# Reading the interface of a minibinder against a MerR family protein

The starting design is a 63-residue minibinder whose two helices lie against a MerR family regulatory protein from Tetragenococcus.

Target sequence: MTTSLKDLLLSDDLLVGISELSKMSGTSARQLRYWEKKGIITSVTKKEPSAPRSYRLLTVIKVELLQRFLTEGYTLKTSNEKAEMFLKKVSRIRKVFAKTIQDVEVVNDRYTVFTIGAFEPKDEVMVIIYDDLKEKLSYQLFTKQTSIDYQQLISKIEQ

Starting design: SRRRRRRKFMKRAEKLIADLIKLVERKLKKKGIDKKTIKRIIKILTLFLDIIFSLMYEMDSDD

A model of the two together, with the target as the first chain:
């Protein structure tokens, strides 16, 4: 079973409680409740009225943006507007990631290998290899049906 | 200075990303998702978060 990044970020199983969000962000629970009351952040609908508040993972990103902009001297209203503009970019990037990145692997504690695709019209997959030691990129193209052995691929590059 | 504040914020963001990744890993293990799939999800999520926070910090470099 493959879980997409979009599904992960929106999953009810990956919710962050108000106490966890507060500790992670350094934003008091009182401040978080205030921002929710003002409509700046949104908690997930509770199953029971007494259940603690919980938030999606993207709300963690928004809380960090709000803290940054407030620290820079913007009003809460302006900070929220700026954060929402940035989150629109995040949403687009997330969609592209979910549709394009098929795999990421670290080989020999040195190479970071990205598998992206498939690309029209030939349904090709691109394997991008970043050599963390030399700080260099390379790539190879494969057909979608090709089984890719990353260790074997890296061994050939090292020859 | 603003550059020092940005560097401090970036260090804090790195810790936040690490904490969030640990939380996600724990929840995925609890759901019974296999170790190999969890590793893949974590790597992709880490990459995504690194890019997002890098873009966030680049917003103010010149404007």
């Amino acid at each position: 079973m493959t879980t997409s990044l979009k599904d992960l970020l929106l999953s009810d199983d990956l919710l962050v409680g108000i106490s966890e969000l507060s500790k992670m962000s350094g934003t008091s629970a009182r401040q978080l409740r205030y921002w929710e009351k003002k409509g700046i952040i949104t908690s997930v609908t509770k199953k029971e009225p007494s259940a603690p508040r919980s938030y999606r993972l993207l709300t963690v990103i928004k809380v960090e943006l709000l803290q940054r902009f407030l620290t820079e001297g913007y009003t809460l209203k302006t900070s929220n507007e700026k954060a929402e503009m940035f989150l629109k970019k995040v949403s687009r990037i997330r969609k592209v990631f979910a549709k394009t990145i098929q795999d990421v692997e670290v080989v020999n504690d040195r190479y970071t290998v990205f598998t992206i695709g498939a690309f029209e019209p030939k349904d090709e997959v691109m394997v991008i290899i970043y050599d963390d030691l030399k700080e260099k990129l390379s790539y190879q193209l494969f057909t979608k049906q090709t089984s890719i052995d990353y260790q074997q691929l890296i061994s050939k590059i090292e020859q | 200075s603003r550059r020092r504040r940005r560097r401090k914020f970036m260090k804090r963001a790195e810790k936040l990303i690490a904490d969030l990744i640990k939380l996600v890993e724990r929840k995925l293990k609890k759901k019974g998702i296999d170790k190999k799939t969890i590793k893949r999800i974590i790597k992709i999520l880490t990459l995504f978060l690194d890019i997002i926070f890098s873009l966030m910090y680049e917003m103010d470099s010149d404007d």

Binder helix 1 runs past the target's Leu14, Glu20, Met24 and Glu64. Helix 2 lays hydrophobic side chains against the target's Leu5, Leu9, Phe86, Val90 and Phe97, and ends near its Arg68.

Every structure and outcome here comes from computation, and none from an assay. Each mutant is compared with the working design, the best so far. Mutations always refer to the binder.

## 1. Middle of helix 2

Problem: What happens when F48M, I51L and I52T are made together?

Solution: The mutant is computed to be unfavorable, with no reliable pose. Binder Phe48, Ile51 and Ile52 normally cover a hydrophobic patch including the target's Phe86, Val90 and Phe97. Losing a ring and adding a hydroxyl may weaken that packing, though no single mutation can be blamed.

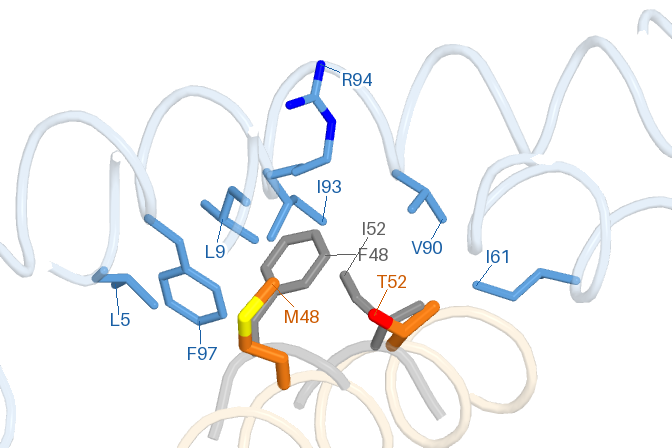
F48M and I52T near target Leu9, Val90 and Phe97, with old side chains gray, new ones orange and target residues blue. The close-ups each come from a single predicted structure, whose polar contacts are dashed; the text follows the consensus of the predictions, so the two can differ.

## 2. Position 52

Problem: How does I52L fare by itself?

Solution: It is computed to be neutral and is not kept. Leucine packs against the target's Phe86 and Val90 just as isoleucine does, suggesting that either shape serves when size and hydrophobicity are preserved.

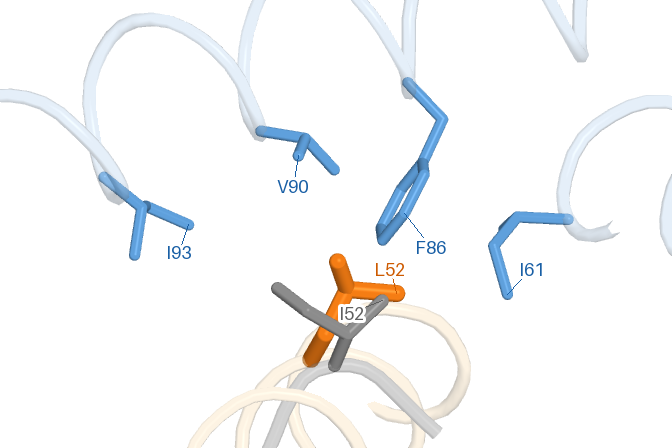
I52L beside target Ile61, Phe86, Val90 and Ile93.

## 3. Positions 23 and 40

Problem: What follows from L23A with R40Q?

Solution: The pair is computed to make little difference and is dropped. Binder Leu23 packs on the target's Val16, Glu20 and Met24, whereas alanine only grazes Glu20. Gln40 gives up arginine's salt bridge to target Asp103. Neither set of contacts appears essential.

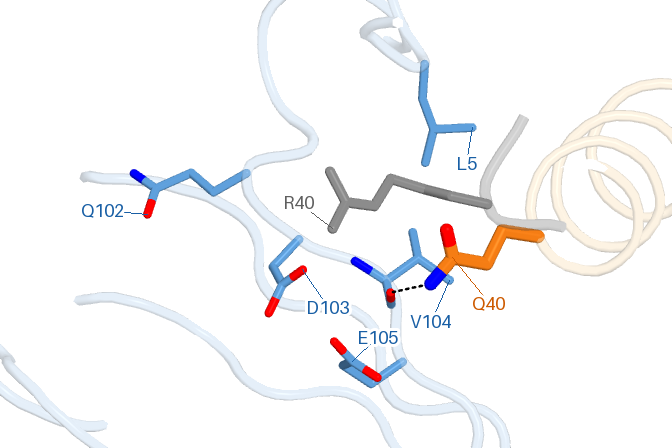
R40Q near target Leu5, Asp103 and Glu105.

## 4. Positions 27, 40 and 43

Problem: How do K27I, R40N and K43R act in combination?

Solution: The computed effect is neutral, so the starting design stays. Binder Ile27 still touches target Leu14 but loses lysine's hydrogen bond to the Leu15 backbone. Asn40 trades the salt bridge with target Asp103 for a hydrogen bond to the Val104 backbone, while Arg43 switches from target Glu105 to Asp132. These polar partners seem exchangeable.

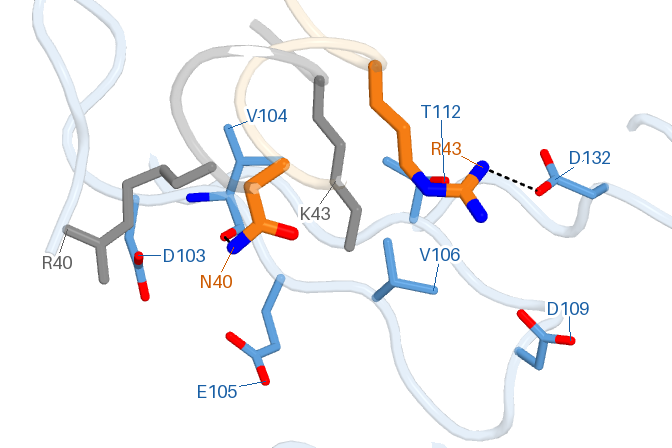
K43R and R40N among target Asp103, Val104, Glu105 and Asp132.

## 5. End of helix 2

Problem: What does D60F, an acid replaced by a ring, do?

Solution: This mutation is computed to be favorable, and the mutant becomes the working design. Binder Asp60 forms a salt bridge with target Arg68 but also sits near the like-charged Glu72. Phenylalanine packs against both, and against target Phe69. Broader packing and relief from repulsion probably outweigh the lost bridge.

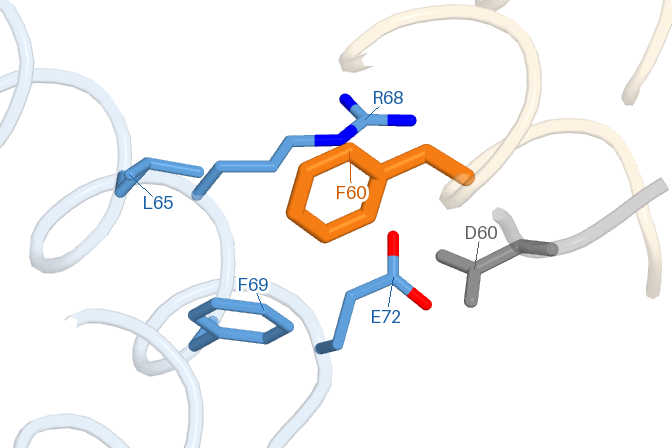
D60F beside target Arg68, Phe69 and Glu72.

## 6. Positions 16 and 48

Problem: What is the effect of L16Q plus F48R?

Solution: Together they are computed to be strongly unfavorable, and no dependable pose emerges. Binder Leu16 normally rests on target Met24 and Glu64, and Phe48 among target Leu5, Leu9, Ile93 and Phe97. Both sites turn polar, and arginine may also be repelled by target Arg94. Either mutation could be responsible.

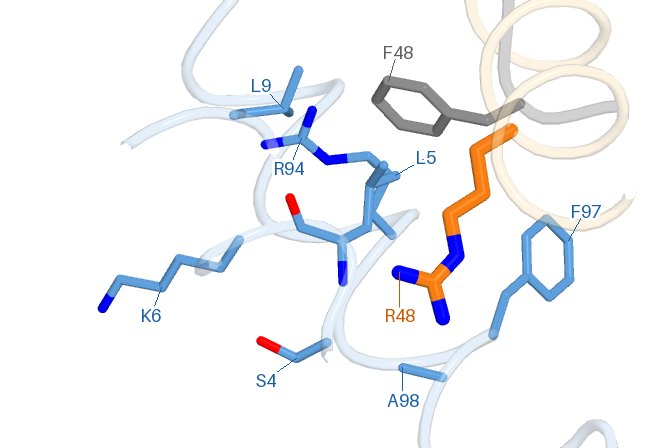
F48R near target Leu5, Leu9, Arg94 and Phe97.

## 7. Positions 12 and 16

Problem: Where does R12Y with L16I leave the design?

Solution: The result is computed to be very unfavorable. Binder Arg12 forms a salt bridge with target Glu64 and hydrogen bonds to the backbone of Met24 and Ser25. Tyrosine loses these and leans on target Arg68, while Ile16 keeps target Glu64 but loses Met24. The pair seems to loosen an anchor for helix 1.

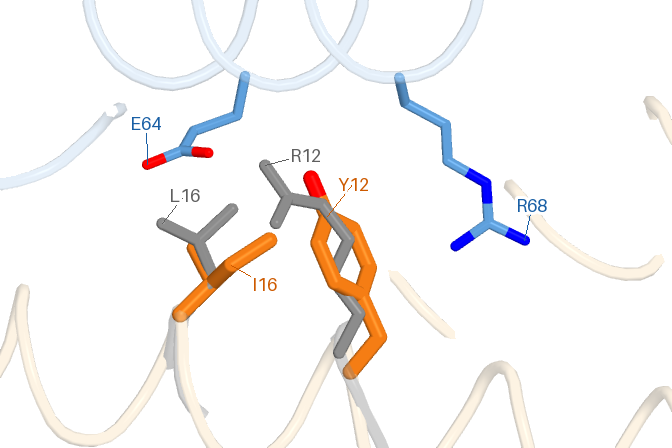
R12Y and L16I near target Glu64 and Arg68, with the old binder laid onto the new pose.

## 8. Position 28

Problem: What comes of L28G alone?

Solution: It is computed to be strongly unfavorable, leaving the pose uncertain. Binder Leu28 packs on target Leu14, and glycine has no side chain to offer. Glycine also tends to destabilize helices, so the cost may involve the binder's own fold.

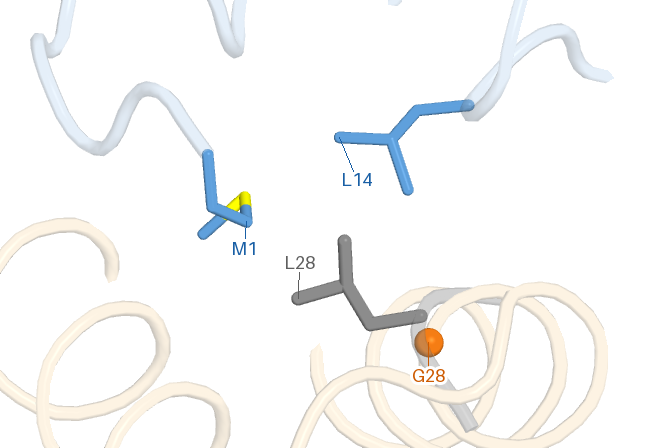
L28G near target Met1 and Leu14.

## 9. Positions 40 and 52

Problem: How does a mutant carrying R40A and I52M compare?

Solution: This one is computed to be markedly unfavorable. Binder Arg40 only brushes the target in the working design, and alanine packs on target Val104. Met52 retains isoleucine's contacts with target Ile61, Phe86 and Val90 but misses Ile93. Such modest changes do not explain so large a drop.

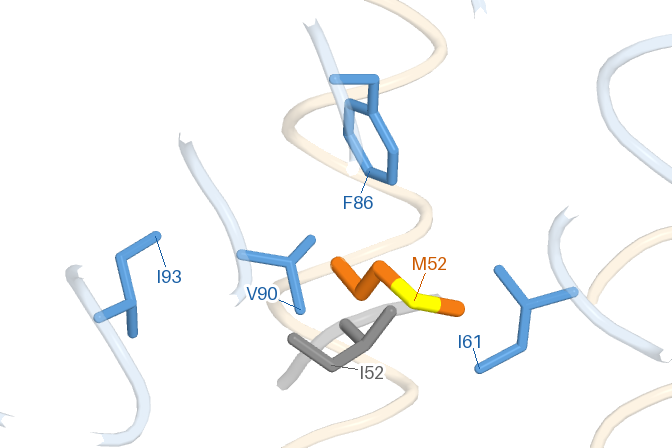
I52M among target Ile61, Phe86, Val90 and Ile93.

## 10. Positions 12 and 56

Problem: What results from R12N and M56Y?

Solution: The combination is computed to be unfavorable. Binder Tyr56 keeps methionine's packing on target Leu65 and Phe86 and adds Arg68 and Phe69. Asn12, however, loses arginine's bonds to target Glu64, Met24 and Ser25. That loss may outweigh the added packing, although tyrosine is not tested alone.

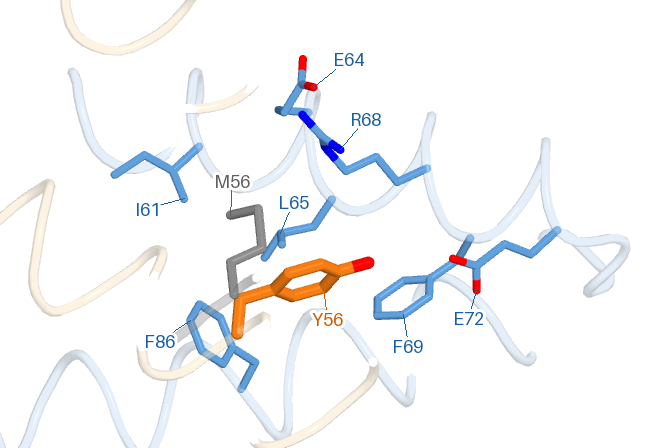
M56Y beside target Leu65, Arg68, Phe69 and Phe86.

## 11. Positions 23, 27 and 45

Problem: What do L23V, K27Q and L45F do together?

Solution: They are computed to be favorable, and all three enter the working design. Binder Val23 keeps only target Val16, and Gln27 preserves the hydrogen bond to the target's Leu15 backbone. Phe45 extends leucine's contact with target Leu8 to Leu9 and Leu14. Filling this hydrophobic corner is a plausible reason, but the credit belongs to the set.

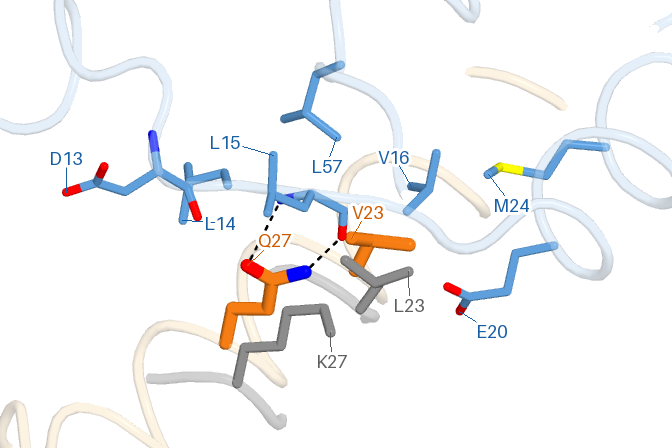
L23V and K27Q near target Leu14, Leu15, Val16 and Glu20.

## 12. Along helix 1

Problem: How does the design respond to R12A, L20K and R26H?

Solution: The mutant is computed to be highly unfavorable and has no trustworthy pose. Binder Arg12 and Arg26, which form salt bridges with target Glu64 and Glu20 respectively, are both gone. Lysine also puts a charge where binder Leu20 packs on target Val60. Any of these could unseat the helix.

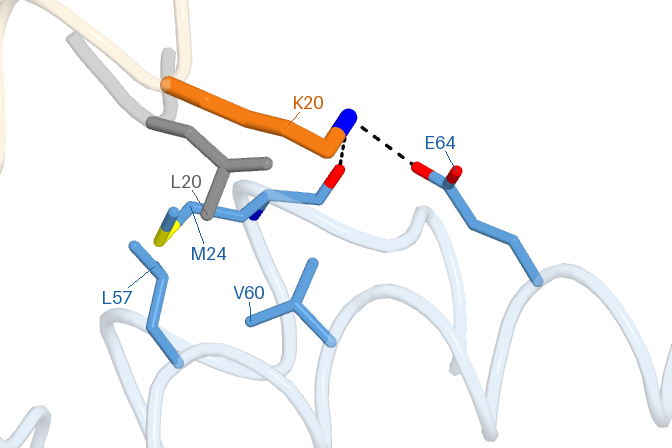
L20K near target Met24, Leu57, Val60 and Glu64.

## 13. Positions 24, 40 and 52

Problem: What happens with V24E, R40Q and I52R?

Solution: A large unfavorable change is computed. Binder Glu24 still touches target Leu14, and Gln40 swaps polar bonds for packing on target Leu5 and Val106. Arg52 abandons the hydrophobic site around target Val90 and approaches the like-charged Arg94. It is the likeliest cause, since R40Q is tolerated in mutant 3, though V24E may contribute.

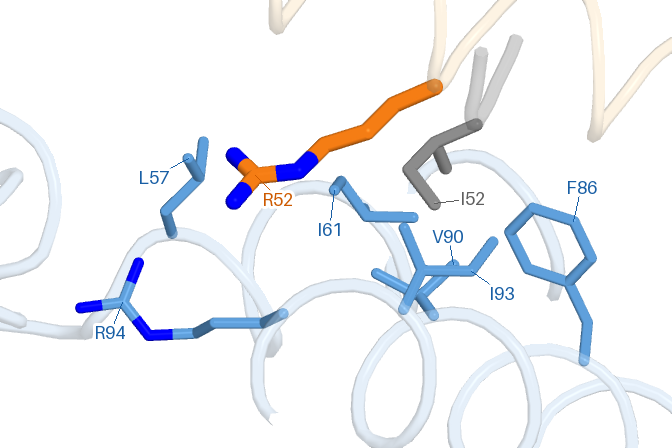
I52R near target Ile61, Phe86, Val90 and Arg94.

## 14. Positions 19 and 27

Problem: What difference do D19Q and Q27M make?

Solution: The pair is computed to be neutral and is left behind. Binder Gln19 touches target Met24 as aspartate does. Met27 loses the hydrogen bond to the target's Leu15 backbone but packs on Asp13 and Leu14. As in mutant 4, that bond looks dispensable.

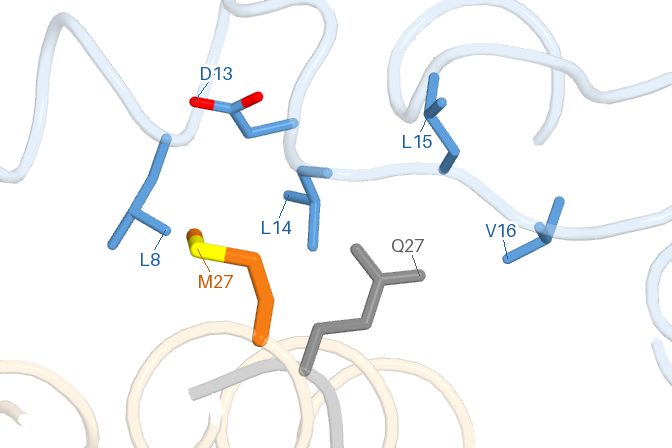
Q27M beside target Asp13, Leu14 and Leu15.

## 15. Position 45

Problem: What does the added hydroxyl of F45Y do?

Solution: Its computed effect is neutral, and phenylalanine stays. Tyrosine holds on to target Leu9 and Leu14 while losing Leu8. The site apparently accepts either ring.

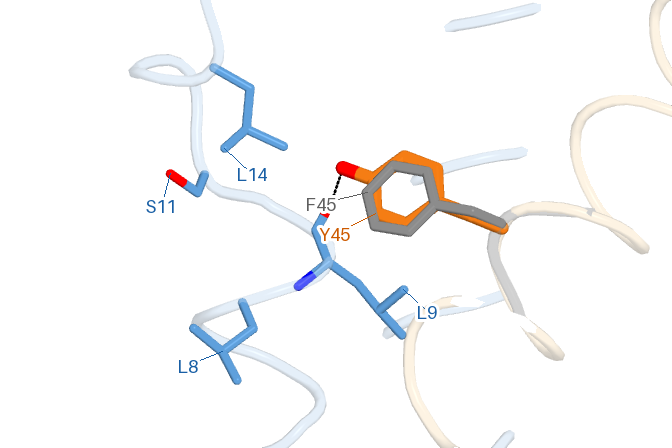
F45Y among target Leu8, Leu9 and Leu14.

## 16. Position 47

Problem: How does L47E fare on its own?

Solution: The mutation is computed to be strongly unfavorable. Binder Leu47 packs against target Phe97 and Phe114, whereas glutamate makes no lasting contact. A carboxylate is costly to strip of water, and these rings probably offer nothing in return.

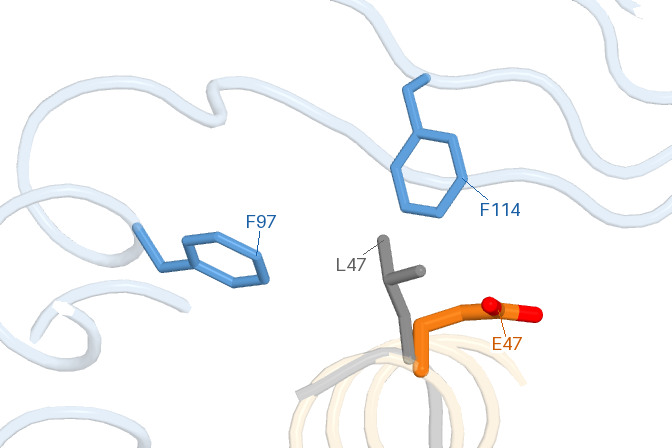
L47E near target Phe97 and Phe114.

## 17. Positions 41 and 55

Problem: What is the outcome of I41T with L55F?

Solution: The pair is computed to be favorable and joins the working design. Binder Thr41 keeps target Leu8 but loses Leu5. Phe55 retains target Phe86 and also reaches Ile93, while binder Tyr57 gains a hydrogen bond to target Glu64. The larger ring may cover the hydrophobic patch better, though neither mutation is isolated.

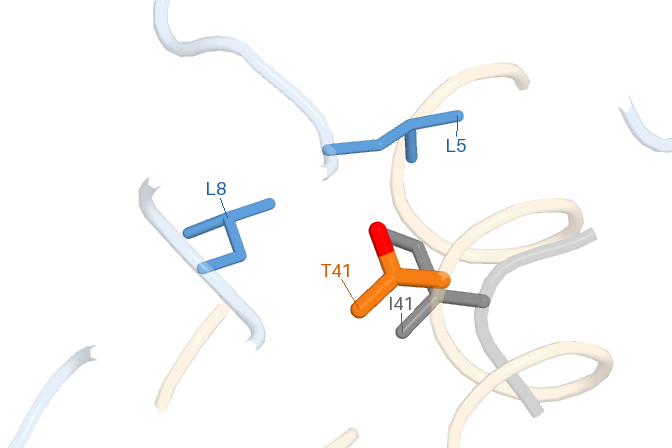
I41T near target Leu5 and Leu8.

## 18. Positions 43, 45 and 47

Problem: What follows from K43L, F45L and L47I?

Solution: This mutant is computed to be unfavorable and is set aside. Binder Leu43 extends lysine's packing on target Val106 to Val104 and Glu105, and Ile47 keeps target Phe97 and Phe114. Leu45, however, loses the ring's contacts with target Leu8, Leu9 and Leu14. This fits mutants 11 and 15, without proving that position 45 is responsible.

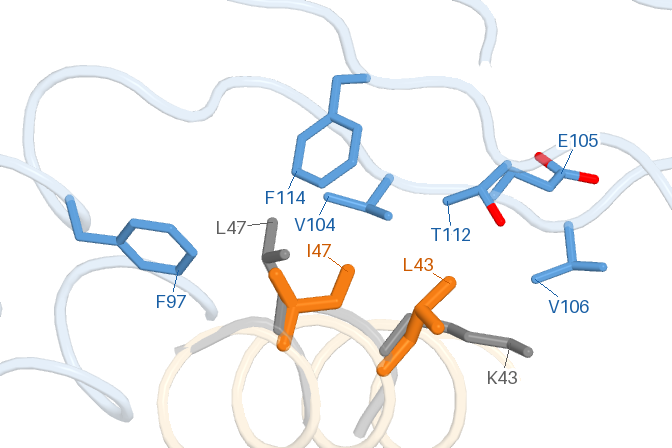
K43L and L47I near target Phe97, Val104, Val106 and Phe114.

## What this target wants

The best design is mutant 17, carrying L23V, K27Q, I41T, L45F, L55F and D60F. It is computed to be far more favorable than the start, with a confidently predicted interface.

Final design: SRRRRRRKFMKRAEKLIADLIKVVERQLKKKGIDKKTIKRTIKIFTLFLDIIFSFMYEMFSDD

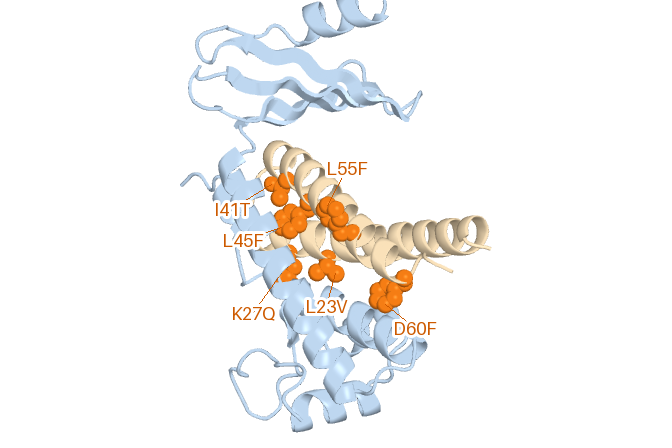
The final complex, with the target pale blue, the binder pale orange and the side chains that differ from the start as orange spheres.

The predictions favor a hydrophobic face along binder helix 2. Leu47, Phe48, Ile51, Ile52 and Phe55 cover the target surface formed by Phe86, Val90, Ile93, Phe97 and Phe114, and leucine also serves at position 52. Phenylalanine at 60 suits target Arg68, Phe69 and Glu72, and an aromatic ring at 45 appears to suit target Leu9 and Leu14.

On helix 1, the predictions favor keeping Arg12 for target Glu64 and the nearby backbone, along with leucines at 16, 20 and 28. Only position 28 is tested alone. Binder positions 19, 23, 27, 40 and 43 accept some substitutions, so their individual contacts seem less important.

The clearest things to avoid are glycine at 28 and glutamate at 47. Mutants that replace Arg12, or put charged or polar side chains at 16, 20, 48 or 52, are also computed to be unfavorable, though always in combination with other mutations.